Target, a HotDog ACOT-type domain-containing protein from Gammaproteobacteria: MTDFTEDTPLPNGRLTLRLVPTPADTNASGDVSGGWVLNKMDMAAEDTARMIAKGRVTMVATESTTFLSPVKAGHAICCYTKVTEIGRSSIRIQVEVWSQNTFYDELTKVSESTFVYVAMDENGRIRPVPDA

Starting design, a 76-residue minibinder: RRKVLVESGKGARLYPLDDDDLSSSDALAAVFDLVEDDIEPGETVKMALVDTDADEPDLDDYDDAVADYLDVLAAR

In the starting model, the binder's third strand paired with the target's backbone along Val60 to Thr65. Its first helix lay against the target's helical stretch from Gly34 to Asp42 and neighbouring Met59, while its second helix covered target residues Val60 to Glu63, Val118 and Ile126. All structures and binding effects described here are model predictions, not experimental findings.

## Candidate 1: positions 40 and 70

The first replacements were Glu40 to Ile, in a loop that grazed the target's Phe67, and Leu70 to Asn, at a residue nestled against the target's Val60, Val118 and Ile126. The candidate underperformed the starting design in silico. Ile40 found no stable partner, and Asn70 hydrogen-bonded to target Ser90 and Arg92 instead. Those bonds probably repaid little of the lost hydrophobic contact.

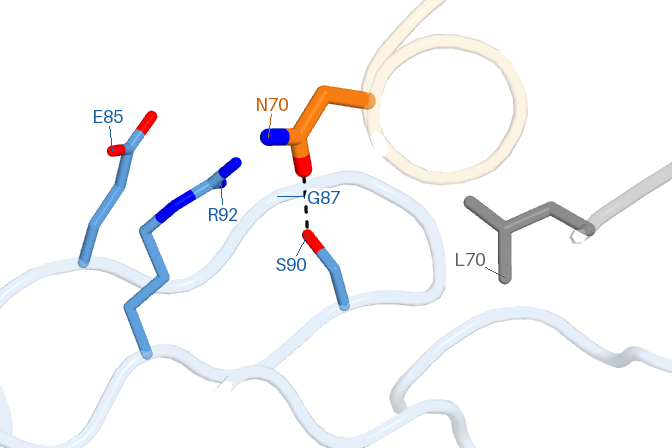
Leu70 to Asn near target Ser90 and Arg92, with the old binder overlaid on the new pose (old side chain gray, new orange, target residues blue). Only one of the repeated predictions is pictured each time, with dashes for its possible hydrogen bonds; the text follows the consensus of the predictions, so the two can differ.

## Candidate 2: positions 25 and 45

Ser25 to Asp altered a hydrogen-bond partner of the target's Asp42, and Val45 to Asp altered a strand residue whose backbone paired with target Ser64 and Thr65. Together they were predicted to weaken binding greatly. The binder could not be placed reliably, so its contacts cannot be read, though a carboxylate facing Asp42 would be expected to repel it.

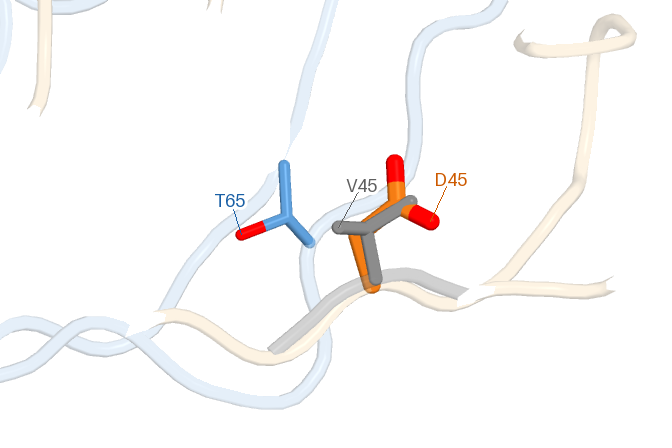
Val45 to Asp, shown with the target's Thr65.

## Candidate 3: positions 45 and 62

Val45 to Asp at the strand pairing was now combined with Tyr62 to Leu. The tyrosine had covered target Ala61, Thr62 and Glu63 and hydrogen-bonded to the Thr62 backbone. This pair was far inferior by the score. Asp45 kept its backbone bonds, but Leu62 had no lasting contact, and binder Gly42 lost its pairing with target Phe67. Both the missing ring and aspartate's poor fit to strands may have contributed.

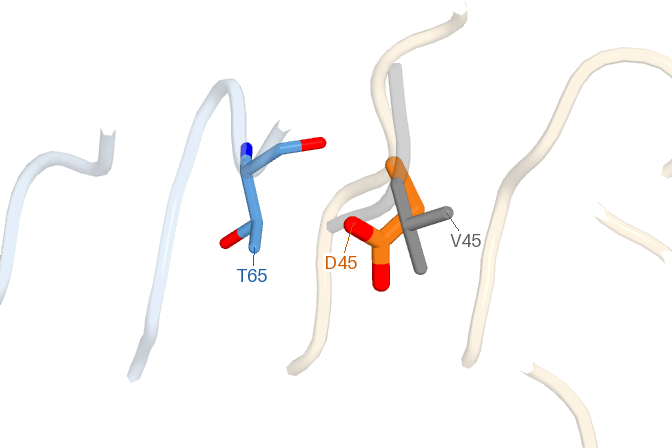
Val45 to Asp beside target Thr65.

## Candidate 4: positions 44 and 47

Thr44, a loop residue resting on the target's Ser64, went to Asn, and Met47, backbone-paired with target Thr62, went to Gln. Predicted binding was essentially unchanged, and neither replacement was kept. Asn44 leaned on target Thr66 instead, and Gln47 preserved the pairing. Position 47 seemed to contribute mainly through its backbone.

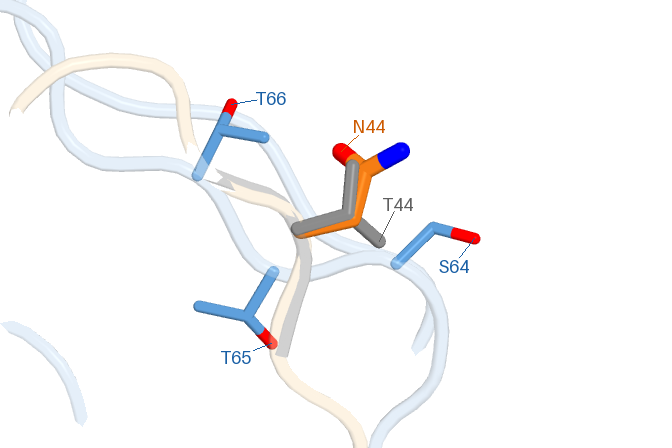
Thr44 to Asn alongside target Ser64, Thr65 and Thr66.

## Candidate 5: positions 24 and 73

Ser24 to Phe replaced a small residue hydrogen-bonded to the target's Thr58 and Met59 backbone, while Leu73 to Phe enlarged a contact with target Ile126. In silico, the result underperformed badly. Phe24 spread over target Met59 to Ala61 without those hydrogen bonds, and Phe73 reached target Arg88, Ser89, Ile126 and Arg127. Binder Leu70 lost target Val118, suggesting that the added bulk disturbed the fit.

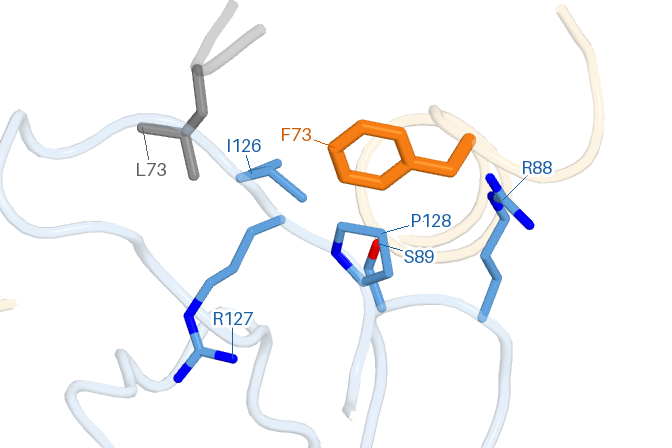
Leu73 to Phe among target Arg88, Ser89, Ile126 and Arg127, with the old binder overlaid on the new pose.

## Candidate 6: positions 45 and 49

Both replacements lay in the binder's strand: Val45 to Ile, opposite target Ser64 and Thr65, and Leu49 to Ala, opposite target Val60. They were predicted to weaken binding. Ile45 lay against Thr65 and kept that backbone pairing but lost the one with Ser64, while Ala49 still paired with Val60. Trimming the leucine may have loosened nearby packing, since binder Leu70 also lost target Val118.

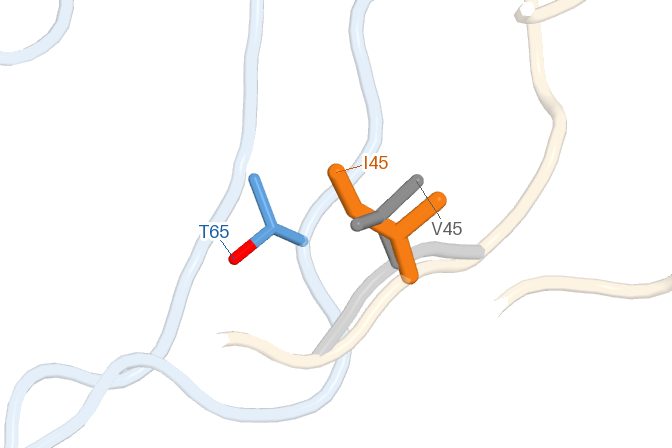
Val45 to Ile next to the target's Thr65.

## Candidate 7: positions 36 and 70

Glu36 to Arg reversed the charge of a residue hydrogen-bonded to the target's Gly34 backbone. It came with Leu70 to Asn, again at the hydrophobic patch around target Val118. By the score, the candidate was much inferior. Arg36 only brushed Gly34, and Asn70 only brushed target Ser89 and Ser90. Asparagine had again left the patch, a likely cost, although the arginine may have added to it.

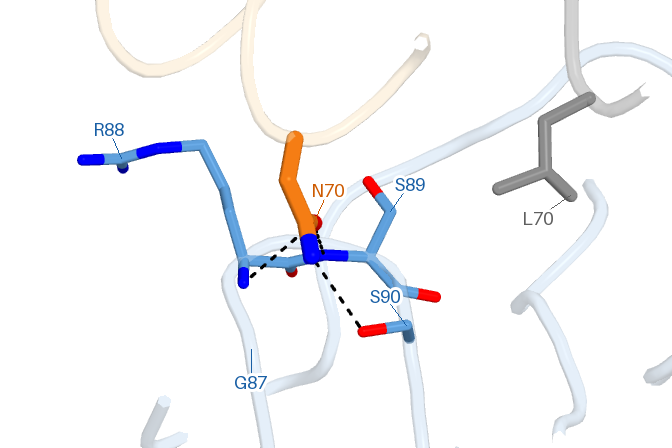
Leu70 to Asn near target Gly87 to Ser90, with the old binder overlaid on the new pose.

## Candidate 8: positions 40 and 69

Glu40, at the fringe of the target's Phe67, became Phe, and Tyr69, lying against target Val60, became Leu. This combination underperformed in silico. Phe40 remained marginal, Leu69 still met Val60, and binder Ser24 lost its bond to target Thr58. These small shifts do not clearly explain the decline.

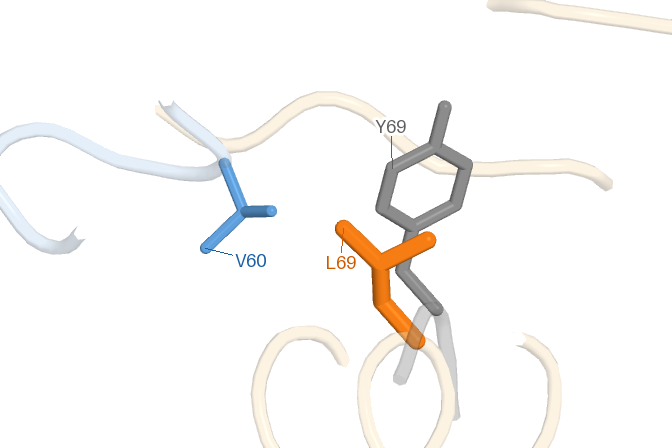
Tyr69 to Leu beside target Val60.

## Candidate 9: positions 25 and 36

Ser25 to Leu and Glu36 to Ser each changed a hydrogen-bonding residue of the first helix, partnered respectively with target Asp42 and the Gly34 backbone. The candidate was about level by the score and was not carried forward. Leu25 lay across target Asn39, Asp42 and Met59, while Ser36 had no persistent contact. Either both original bonds were dispensable, or the broader packing offset their loss.

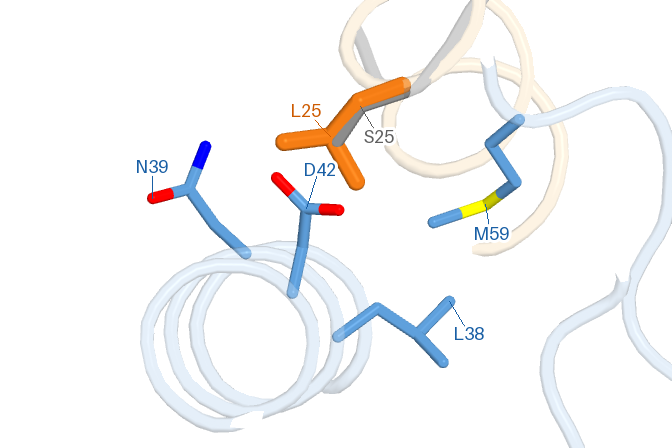
Leu replacing Ser25 among target Leu38, Asn39, Asp42 and Met59.

## Candidate 10: positions 24 and 76

Ser24 to Asn changed the residue bonded to target Thr58 and Met59, and Arg76 to Glu changed the terminal residue, whose backbone bonded to target Arg125. Predicted binding hardly moved, so the starting design remained the best design so far. Asn24 retained only the Met59 backbone bond, and Glu76 scarcely reached Arg125. The Thr58 and Arg125 bonds therefore appeared to matter little.

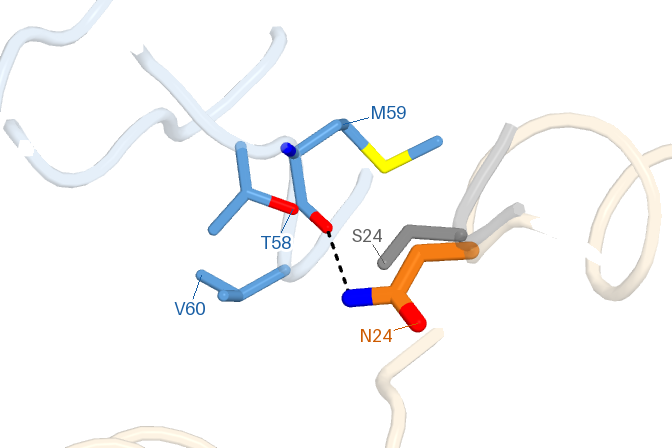
Ser24 to Asn beside target Thr58, Met59 and Val60.

## Candidate 11: positions 25 and 28

Ser25 to Leu, facing target Asp42, returned alongside Leu28 to Asn, at a residue seated on target Met59 and Ala61. The pair was predicted to weaken binding. Leu25 made the same contacts as in candidate 9, but Asn28 touched the target only lightly, and binder Leu49 lost its pairing with target Val60. Because Leu25 had been tolerated before, the loss of hydrophobic bulk at 28 was the likelier cause.

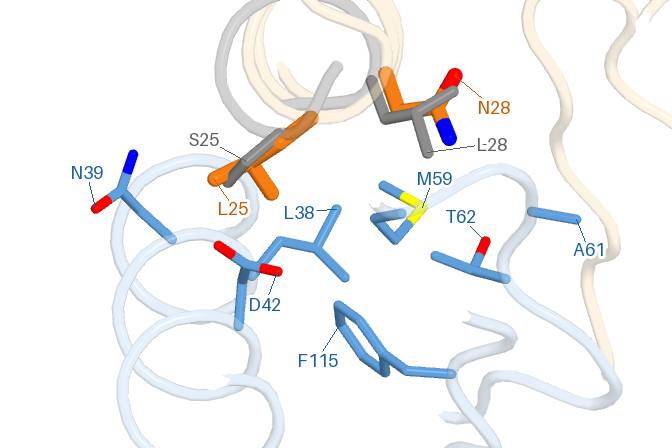
Ser25 to Leu and Leu28 to Asn near target Leu38, Asn39, Asp42, Met59 and Thr62.

## Candidate 12: positions 28 and 36

Leu28 to Gln changed the same contact with target Met59 and Ala61, while Glu36 to Thr shortened the partner of the target's Gly34 backbone. The design was inferior by the score. Gln28 hydrogen-bonded to target Asn39 and Asp42, and Thr36 met target Gly34 and Phe67 and bonded to the Gly35 backbone. These new contacts apparently could not make up for a nonpolar side chain on Met59.

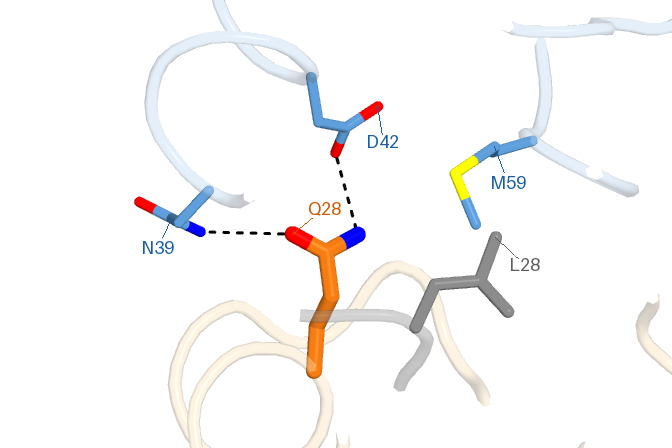
Leu28 to Gln with target Asn39, Asp42 and Met59, the old binder overlaid on the new pose.

## Candidate 13: positions 30 and 44

Ala30 to Met altered a helix position with no regular target contact, and Thr44 to Glu lengthened the residue resting on target Ser64. This candidate outperformed the starting design in silico and became the best design so far, carrying both replacements forward. Glu44 spanned target Ser64 and Thr66, whereas Thr and Asn had each reached only one. That wider reach may have helped, though Met30, still away from the target, could have acted through the binder's fold.

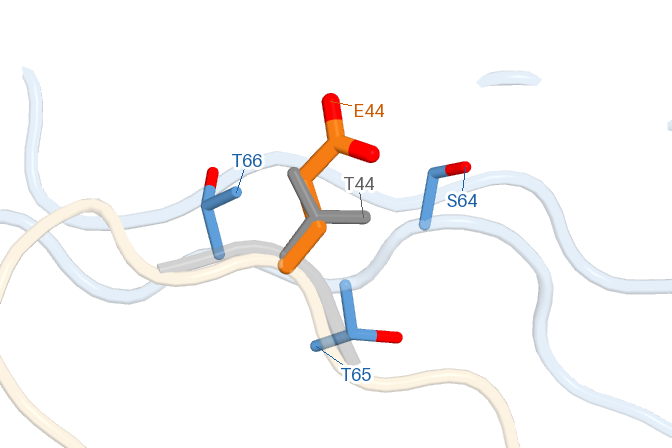
Thr44 to Glu alongside target Ser64, Thr65 and Thr66.

## Candidate 14: positions 32 and 73

Phe32 to Asn removed a ring set among target Gly34, Leu38 and Phe67. Leu73 to Phe changed a residue that now only skimmed target Ile126 and its surroundings. The candidate underperformed the best design so far in silico. Asn32 held only Leu38, and Phe73 made no consistent contact. A small amide probably could not fill the ring's largely nonpolar seat.

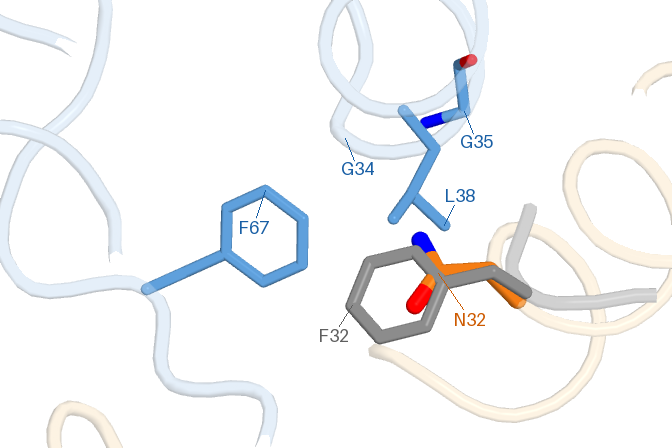
Phe32 to Asn among target Gly34, Gly35, Leu38 and Phe67.

## Candidate 15: positions 25 and 33

Ser25 to Asp, opposite target Asp42, was paired with Asp33 to Ser, at a residue hydrogen-bonded to target Ser33 and the Gly35 backbone. The prediction was for weaker binding. Asp25 bonded to the target's Met59 backbone but sat near its acidic Asp42 and Glu46, while the new serine merely grazed Gly35. Charge repulsion and the lost bonds at the helix start were both plausible costs.

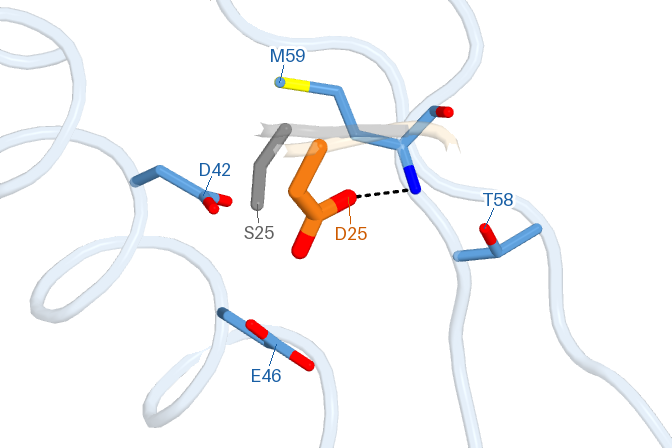
Ser25 to Asp near target Asp42, Glu46, Thr58 and Met59.

## Candidate 16: positions 28 and 49

Leu28 to Ile changed the shape of the side chain on target Met59, and Leu49 to Met changed the strand residue backbone-paired with target Val60. They were predicted to strengthen binding, and both were kept. Ile28 stayed on Met59, while Met49 preserved the pairing and added side-chain contact with Val60. The flexible methionine may have fitted this hydrophobic surface more closely, although neither replacement was tested alone.

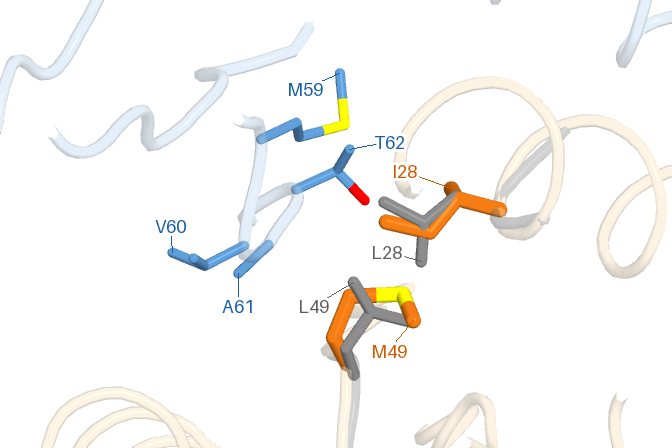
Leu28 to Ile and Leu49 to Met against target Met59 to Thr62.

## The final design and what the target favors

Candidate 16 was the best overall, combining Leu28 to Ile, Ala30 to Met, Thr44 to Glu and Leu49 to Met. It was far superior to the starting design by the score, and its interface was modelled with confidence.

Final sequence: RRKVLVESGKGARLYPLDDDDLSSSDAIAMVFDLVEDDIEPGEEVKMAMVDTDADEPDLDDYDDAVADYLDVLAAR

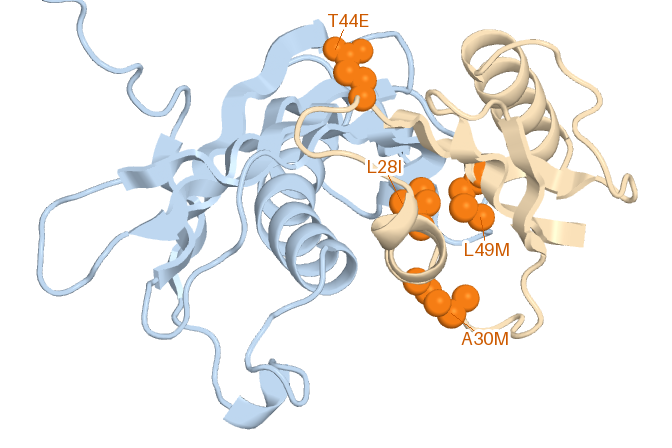
The final complex, with the target pale blue, the binder pale orange and the side chains that differ from the start as orange spheres.

Because replacements came in pairs, preferences at single positions remain inferences. The predictions favored a binder that pairs with the target's exposed strand through the backbones of residues 45, 47 and 49, with Gly42 extending the pairing to target Phe67. Around that strand they favored hydrophobic cover: Ile or Leu at 28 on target Met59, Met at 49 on Val60, Phe at 32 against Leu38 and Phe67, Tyr at 62 over Ala61 to Glu63, and Leu at 70 on Val60, Val118 and Ile126.

At the polar margins, the favored designs had Asp33 bonding to target Ser33 and Gly35, Glu44 reaching across target Ser64 and Thr66, and a small polar residue at 24. Binder positions 47 and 76 appeared tolerant, and 25 accepted Ser or Leu.

The predictions argued against Asp at binder position 25, beside the target's Asp42 and Glu46, Asp in the strand at 45, and Phe at 24 or 73. Most consistently, they disfavored polar amides in place of the hydrophobic residues at 28, 32 and 70, even when those amides found new hydrogen bonds.